# Reading the interface between a nanobody and a nicotinate-nucleotide adenylyltransferase

The starting design was a 119-residue nanobody that sat with its CDR2 along a helix of the target and its CDR3 reaching in toward the strands. That target was a probable nicotinate-nucleotide adenylyltransferase from Chloroflexota. All structures and binding outcomes here came from computation, not experiment.

Target sequence: MERLGILGGTFDPPHIGHLWLAEAACQQLKLDRVLFLPAGQPPHKQDHIISPARHRLEMTRLAVSNNERFAVDDQDVMRPPPHYTLTLLNLLHQRFPEALFWLLIGSDSLQDLPTWYQPGEILTLARFGVLPRSGIPVDWVSLTQALPRVESAVDFVKAPTIELSATEMRLWLKSGWSLRYLVPQAVLEYIAVHGLYQE

Starting nanobody: QVQLQESGGGLVQAGGSLRLSCAASERSISGLPVGWYRQAPGKEREFVATISYSGLTDYADSVKGRFTISRDNAKNTVYLQMNSLKPEDTAVYYCAAEKDYPFFDKTYWGQGTQVTVSS

Here is the predicted structure of the unmutated complex.
Amino acid sequence: MERLGILGGTFDPPHIGHLWLAEAACQQLKLDRVLFLPAGQPPHKQDHIISPARHRLEMTRLAVSNNERFAVDDQDVMRPPPHYTLTLLNLLHQRFPEALFWLLIGSDSLQDLPTWYQPGEILTLARFGVLPRSGIPVDWVSLTQALPRVESAVDFVKAPTIELSATEMRLWLKSGWSLRYLVPQAVLEYIAVHGLYQE
Amino acid sequence: QVQLQESGGGLVQAGGSLRLSCAASERSISGLPVGWYRQAPGKEREFVATISYSGLTDYADSVKGRFTISRDNAKNTVYLQMNSLKPEDTAVYYCAAEKDYPFFDKTYWGQGTQVTVSS
Repeated sequence: MERLGILGGTFDPPHIGHLWLAEAACQQLKLDRVLFLPAGQPPHKQDHIISPARHRLEMTRLAVSNNERFAVDDQDVMRPPPHYTLTLLNLLHQRFPEALFWLLIGSDSLQDLPTWYQPGEILTLARFGVLPRSGIPVDWVSLTQALPRVESAVDFVKAPTIELSATEMRLWLKSGWSLRYLVPQAVLEYIAVHGLYQE
Repeated sequence: QVQLQESGGGLVQAGGSLRLSCAASERSISGLPVGWYRQAPGKEREFVATISYSGLTDYADSVKGRFTISRDNAKNTVYLQMNSLKPEDTAVYYCAAEKDYPFFDKTYWGQGTQVTVSS
């Protein structure tokens, strides 16, 4: 059985926070691989423009290119709306029928899980690798009442937290500030060549 | 969780000024970018202004030179100073703070405050 981590996100740009979460989860949960899935339908952002999927995919490929345990998958970009996690997992299970999945998320997202589309069905298809964030303890009473199997499906990742915001970093680039050491060099070169985040 | 509450909206004549406030509770927003958005009846919500945690700002072209975003991290509050108001600025104004989480980015929205500019 392959142990497969799933890390979704906008990746606009991908940064060391994404890479570190994937690496820490890979080590602590003994994952064979982590798939990075750039979002096909990114959530609403404060800034004006979300980079086209082709750029987000390529920046992510560049960000993970020197780690043989990390791969980029375009399933979420290529599929039609609506972009529910459940339907994504169904597609991934068809492609990887012998894999065990870990959705890699923060503890804030775990607390919101009852509001996702059919979260009980999600629990039949994947485990959760959870980074404790924000100093907010998980309310297991309310979660277990809503989702009786949830506690047994969660594995915590004990790792240093990196507090980064892609929105902040885009503003830094627009202002002429360097993102060296926060974003992989190959990604920064890609950003420069394509003039991303200059408006 | 971050809970945001806008205030300072109201009725004002064209050419007037208003100052909107976005106060955060439950958690500090000092480490987050915060933005203002507005939605007129029958229109999509549109970007107005944003301020980074380090004080860098950006504005929609339609408000540049008239609106100023600022933050007071000690009060956990972000402000939008709106000068030279036009009837076209009439909308519900929302503040938003964004936290970039793996897989499910989270945007925290306020409830909105009405701004009405009469001609």

Numbering is sequential along each chain and follows no antibody scheme. In CDR2, the binder's Ser52 hydrogen-bonded to target Glu168, and its Asp58 formed a salt bridge with target Lys174. In CDR3, Asp100 bonded to the backbone of target Ala166, Phe103 lay against the target's Leu7 and Ile105, and Asp105 and Lys106 paired with the target's Lys45 and Asp112.

## 1. R27I+F104I

With R27I+F104I, the binder was predicted to bind about as strongly as the starting design, which was retained. In CDR1, Arg27 had rested on target Ile136, whereas Ile27 found no lasting partner. In CDR3, Ile104 lay against target Trp116 just as the phenylalanine had, suggesting that this contact did not require an aromatic ring.

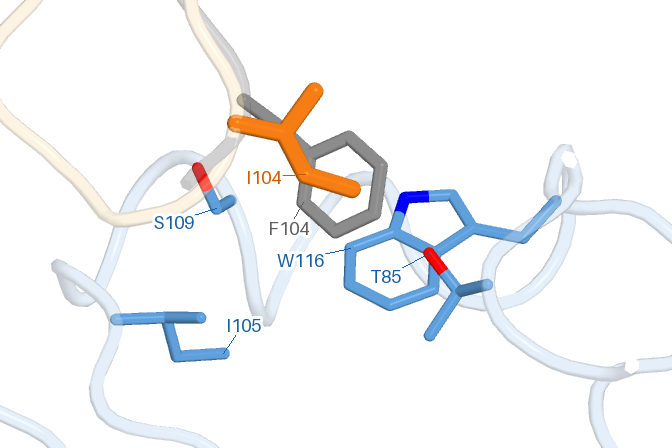
F104I, with the old side chain in gray, the new one in orange, and target Thr85, Ile105, Ser109 and Trp116 in blue. Only one of the repeated predictions is pictured each time, with dashes for its possible hydrogen bonds; only those that persist from model to model count as bonds in the text.

## 2. D100S

D100S underperformed the starting design in predicted binding. The binder's Asp100 had hydrogen-bonded to the backbone of target Ala166, and the serine variant could not be placed reliably. A shorter, neutral side chain probably made a poorer partner for that backbone.

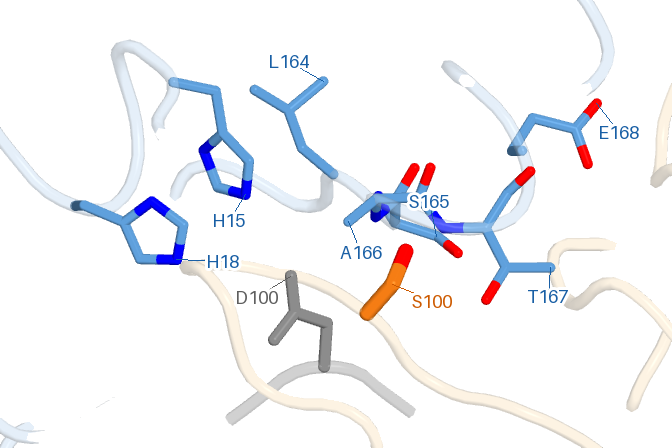
D100S laid onto the earlier design's pose, near target Ser165, Ala166 and Thr167.

## 3. F103N+K106N

The F103N+K106N variant's predicted affinity was roughly maintained, so the starting design stayed. Binder Asn103 gave up the phenylalanine's hydrophobic contacts and only grazed the target, while Asn106 lost the salt bridge to target Asp112. The binder shifted, however, and its Gln1 and Lys99 picked up that aspartate, which may have offset the losses.

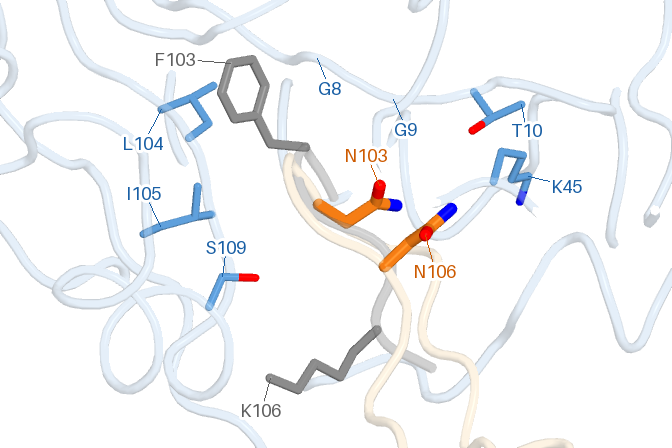
F103N+K106N among target Gly8, Gly9, Thr10, Ile105 and Ser109.

## 4. D58K+F103M

When D58K+F103M was introduced, the computed verdict was impaired binding. No dependable pose emerged, so the new contacts were unknown. Putting a lysine where binder Asp58 had paired with target Lys174 would turn attraction into repulsion, a plausible cause, although this variant did not separate the two replacements.

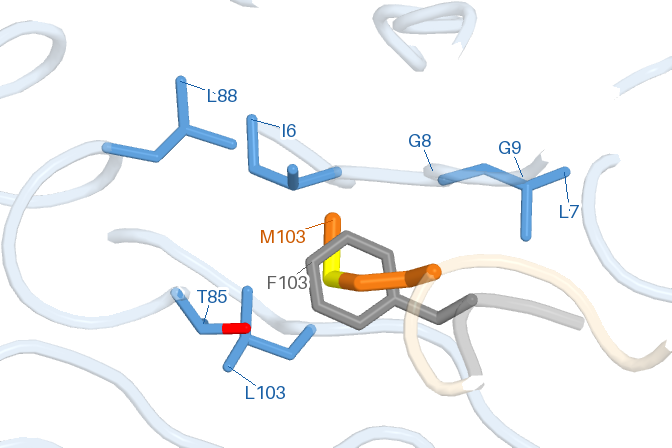
F103M near target Leu7, Gly8, Thr85 and Leu103.

## 5. D105V

The prediction was that D105V weakened binding. The binder's Asp105 had made a hydrogen bond to target Thr10 and a salt bridge with target Lys45. A valine side chain can do neither, which likely mattered, though the variant's placement was too uncertain to inspect.

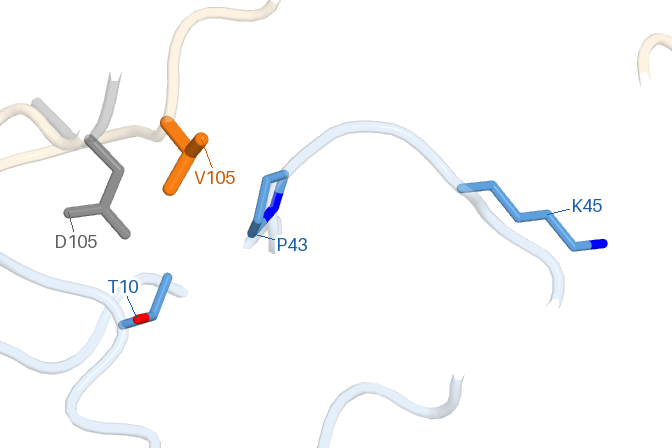
D105V beside target Thr10, Pro43 and Lys45.

## 6. S52V

Carrying S52V, the binder was expected to bind far more strongly, and this became the best design so far. Its Ser52 had offered a hydrogen bond to target Glu168, whereas Val52 nestled against Thr167, Glu168 and Leu171 on the target helix. Binder Leu56 and Asp58 also closed in on that leucine as Thr50 left it. Nonpolar packing apparently suited this spot better than the hydrogen bond.

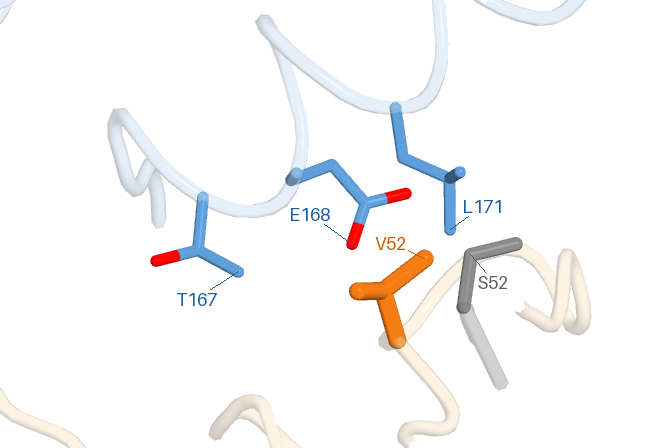
S52V against target Thr167, Glu168 and Leu171.

## 7. V52A

Set against the best design so far, V52A fell short in modelled binding, and valine stayed. Binder Ala52 still touched target Glu168 but reached neither Thr167 nor Leu171. The binder's Thr50 returned to that leucine without making up the difference, so valine's extra bulk seemed to matter.

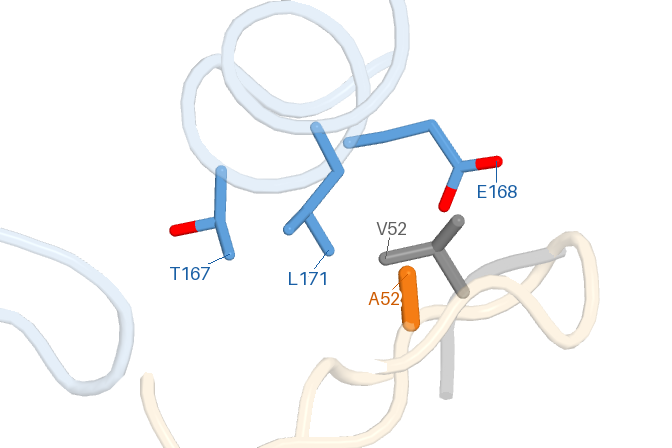
V52A facing target Thr167, Glu168 and Leu171.

## 8. E98T+F103M

The E98T+F103M variant's computed affinity was about the same, and neither replacement was kept. Binder Thr98 lost the glutamate's hydrogen bond to target Thr167, but the binder's Asp100 gained one to that residue. Met103, flexible and hydrophobic, preserved contact with the target's Leu7, Gly8 and Ile105, so it appeared to be a fair stand-in for phenylalanine.

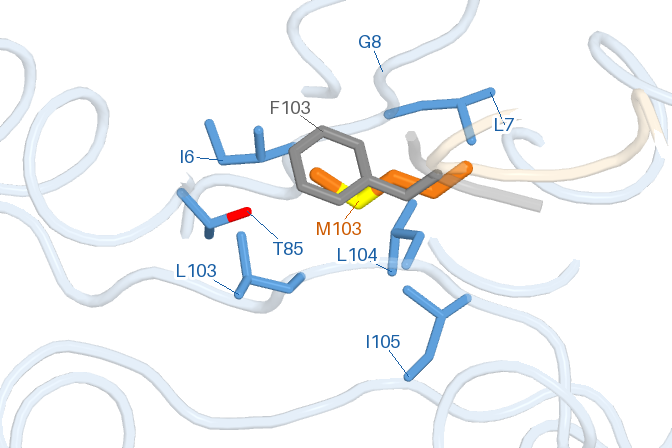
F103M alongside target Leu7, Gly8, Leu104 and Ile105.

## 9. D58I

With D58I in place, the predicted verdict was a large impairment. Binder Ile58 still leaned on target Leu171, but the salt bridge to target Lys174 vanished, and neighboring CDR2 residues lost contacts with the target's Trp172, Ser175 and Trp177. This single replacement pointed to a need for negative charge here that hydrophobic contact could not meet.

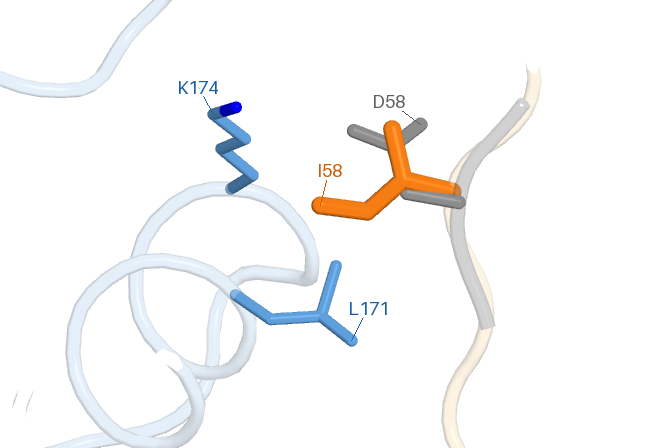
D58I next to target Leu171 and Lys174.

## 10. E98I+F103A

The calculations suggested that E98I+F103A strengthened binding, and both replacements joined S52V in the best design so far. Binder Ile98 only brushed target Thr167, where glutamate had hydrogen-bonded, and Ala103 kept just target Leu7 from the phenylalanine's broad patch.

The gains lay elsewhere: binder Lys99 bonded to target Ser109, and Asp100 to the target's Ser165 and Thr167. CDR3 may have been freed to settle better, but neither replacement could be credited alone.

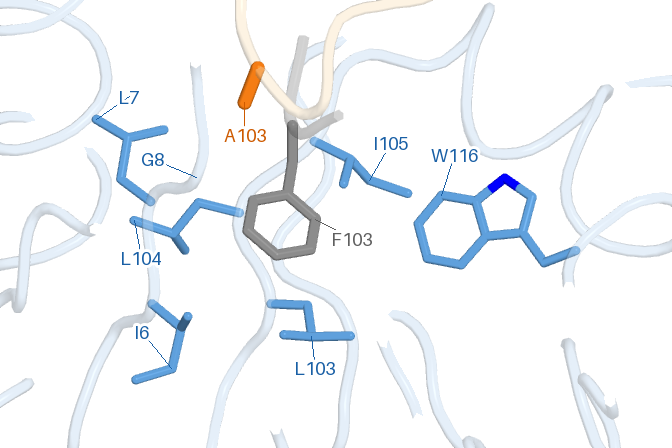
F103A near target Leu7, Gly8, Leu103 and Ile105.

## 11. F104N

Once given F104N, the binder was predicted to bind more strongly, making this the best design so far. Its Phe104 had by then been lying against the target's Gly8, Leu103, Ile105 and Trp116, with a backbone bond to that glycine. Asn104 merely skimmed target Asp108, Ser109 and Arg133.

Meanwhile, binder Tyr101 moved onto target Glu163 and Ser165, and Ser54 regained a hydrogen bond to target Trp172. The asparagine's own contacts did not explain the gain, which may have come from loop rearrangement.

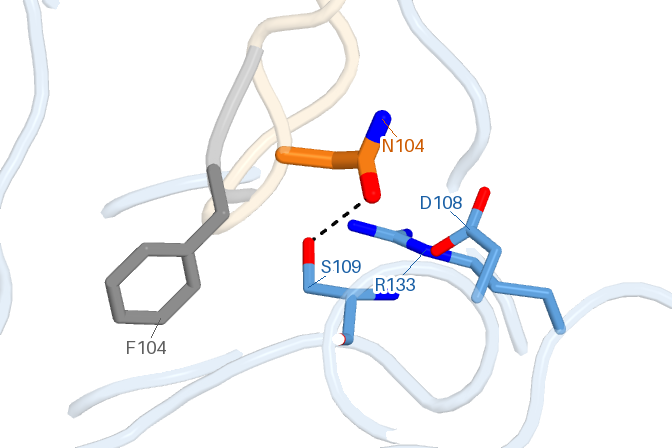
F104N with the old binder laid onto the new pose, near target Asp108, Ser109 and Arg133.

## 12. D100Q+Y101R

In the predictions, D100Q+Y101R trailed the best design so far by a wide margin. Binder Gln100 kept the aspartate's hydrogen bonds but lacked its charge. Arg101 left the tyrosine's seat along target residues 163 to 165 and formed salt bridges with target Asp108 and Glu163, close to the like-charged target Arg133. Repulsion, the missing negative charge or a lost backbone bond between binder Ala103 and target Gly106 could each have contributed.

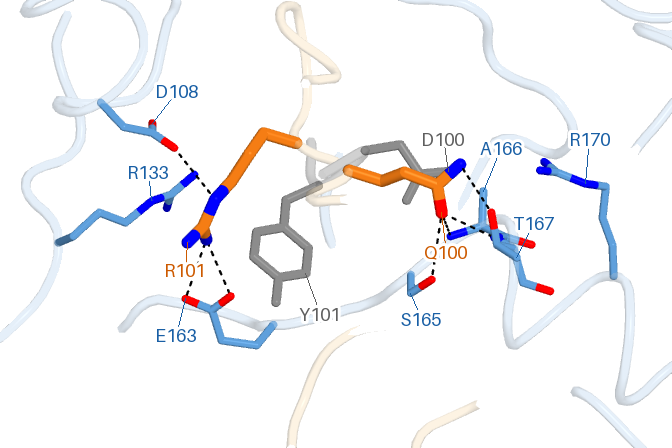
D100Q+Y101R among target Asp108, Arg133, Glu163, Ser165 and Thr167.

## 13. V52T+A103F

The V52T+A103F variant's modelled affinity decreased sharply. Binder Thr52 retained valine's contacts and added a hydrogen bond to target Glu168. The restored Phe103 spread over the target's hydrophobic patch but gave up alanine's backbone bonds to target Gly106 and Ser109. The pose shifted, and binder Asp100 lost its bond to target Ser165. The ring may have displaced the loop, though the threonine could not be ruled out.

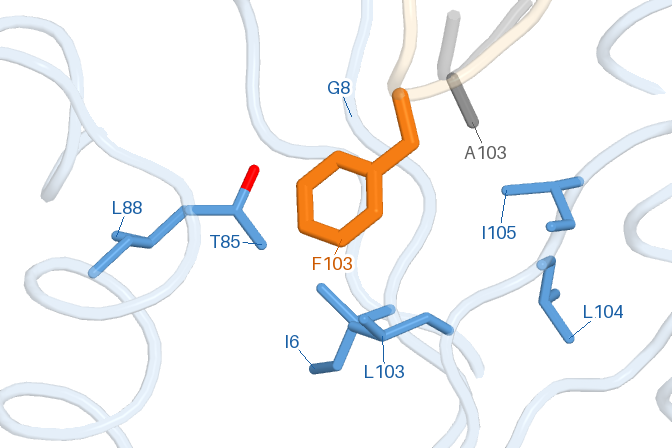
A103F with the old binder laid onto the new pose, near target Ile6, Gly8, Thr85, Leu88 and Ile105.

## 14. D100Y

Introducing D100Y brought a computed verdict of much weaker binding. The binder's Asp100 had hydrogen-bonded to target Ser165 and Thr167 and to the backbone of Ala166 and Thr167. Tyr100 lost that network, resting on the serine and bonding through its own backbone to target Arg133. A bulky ring seemed a poor substitute for a compact carboxylate among these hydrogen-bond donors.

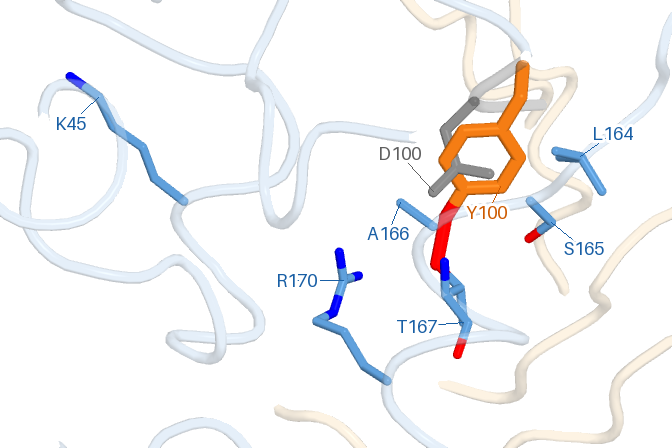
D100Y beside target Ser165, Ala166, Thr167 and Arg170.

## 15. Y53T+P102F

The expectation from modelling was that Y53T+P102F greatly weakened binding. Binder Thr53 still hydrogen-bonded to target Glu168. Pro102 had fitted against the target's His15, Gly17 and His18, whereas Phe102 lay on the target's Gly106, Leu131 and Arg133, and CDR2 lost contacts too. Losing proline's rigidity may have reshaped CDR3, but neither replacement was tested alone.

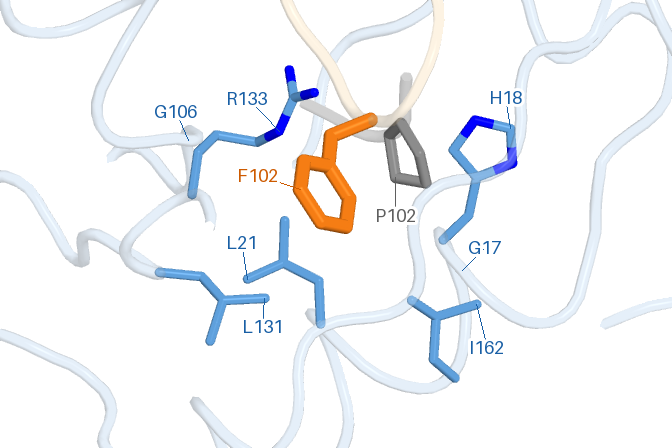
P102F among target Gly17, His18, Gly106, Leu131 and Arg133.

## 16. S54Y

With S54Y, the binder was expected to bind far less strongly. Its Ser54 had hydrogen-bonded to target Glu168 and Trp172 while tucked against Trp177. Tyr54 was left simply leaning on target Trp172. Tyrosine also has a hydroxyl, but probably held it too far from the backbone to make the same bonds.

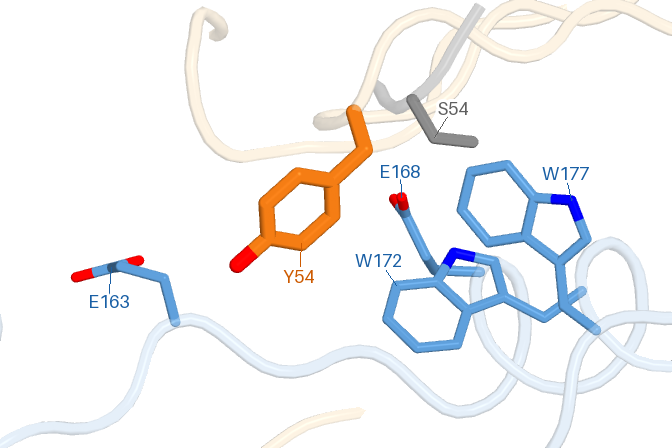
S54Y near target Glu163, Glu168, Trp172 and Trp177.

## 17. N104K

N104K greatly underperformed the best design so far in computed binding. Binder Asn104 had made only glancing contacts, while Lys104 reached target Trp116, as phenylalanine once had. The binder's Tyr101 left target Glu163 and Ser165 for His15 and Gly17. This partly reversed the changes seen with F104N, suggesting that a longer side chain favored a poorer loop arrangement.

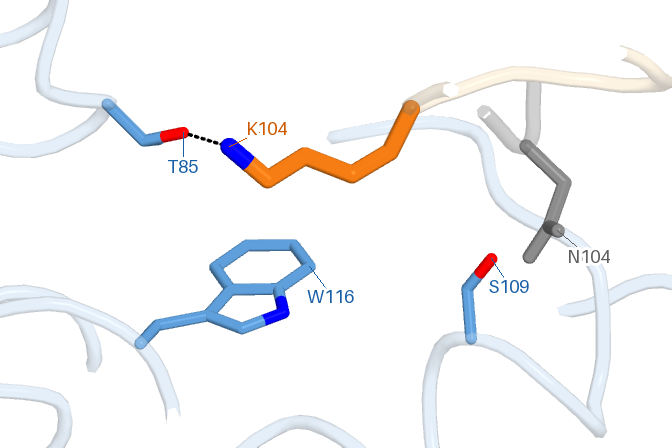
N104K with the old binder laid onto the new pose, near target Thr85, Ser109 and Trp116.

## 18. S54N

The S54N variant's predicted affinity decreased, and serine stayed. Binder Asn54 touched target Trp177 but lost the serine's hydrogen bonds to target Glu168 and Trp172. Polarity alone was apparently insufficient, since even this modestly larger side chain did not reproduce the geometry.

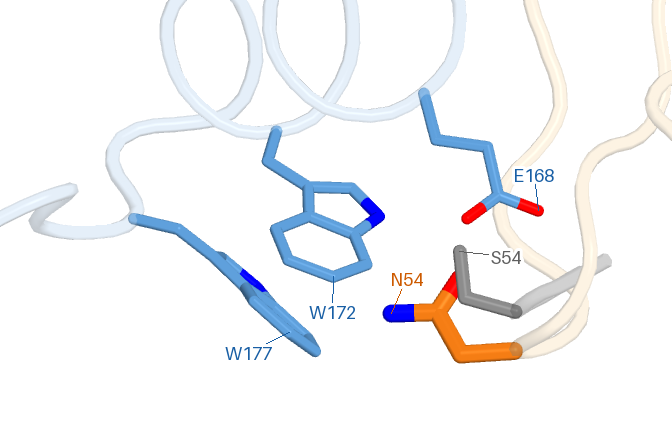
S54N beside target Glu168, Trp172 and Trp177.

## The overall best design

The best design carried S52V+E98I+F103A+F104N. It was predicted to bind far better than the start, with a confidently modelled interface.

Final sequence: QVQLQESGGGLVQAGGSLRLSCAASERSISGLPVGWYRQAPGKEREFVATIVYSGLTDYADSVKGRFTISRDNAKNTVYLQMNSLKPEDTAVYYCAAIKDYPANDKTYWGQGTQVTVSS

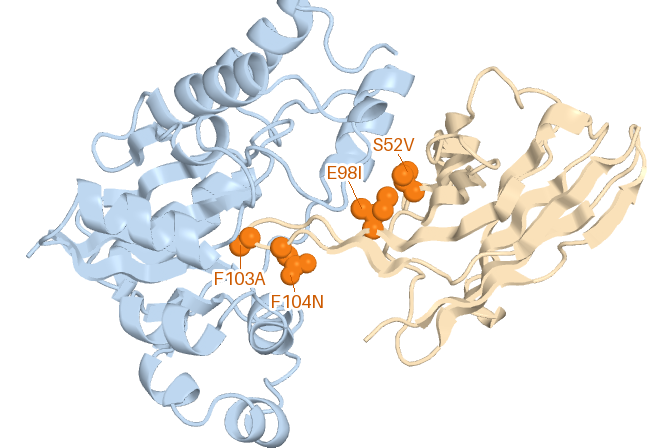
The whole final complex, with the target in pale blue, the binder in pale orange and the side chains of S52V+E98I+F103A+F104N as orange spheres.

## What this target wanted from a binder

Along the target helix, the predictions favored a closely fitted CDR2: a branched, nonpolar Val52 against target Leu171, a small Ser54 bonding to target Glu168 and Trp172, and an acidic Asp58 opposite target Lys174. Binder Leu56 added hydrophobic contact but was never varied.

In CDR3, they favored Asp100 against the target's Ser165 to Thr167 and Asp105 opposite target Lys45. Binder Tyr101 and Pro102 looked worth keeping, though each was replaced only alongside another residue. A small Ala103, introduced with Ile98, and a polar Asn104 did better than the original phenylalanines, apparently by letting the rest of the loop sit well.

The predictions argued against removing the aspartates at binder positions 58, 100 and 105, shrinking Val52, enlarging Ser54 or putting lysine at 104. They also gave no reason to fill the hydrophobic patch around target Leu7 with a large ring at the expense of the neighboring hydrogen bonds.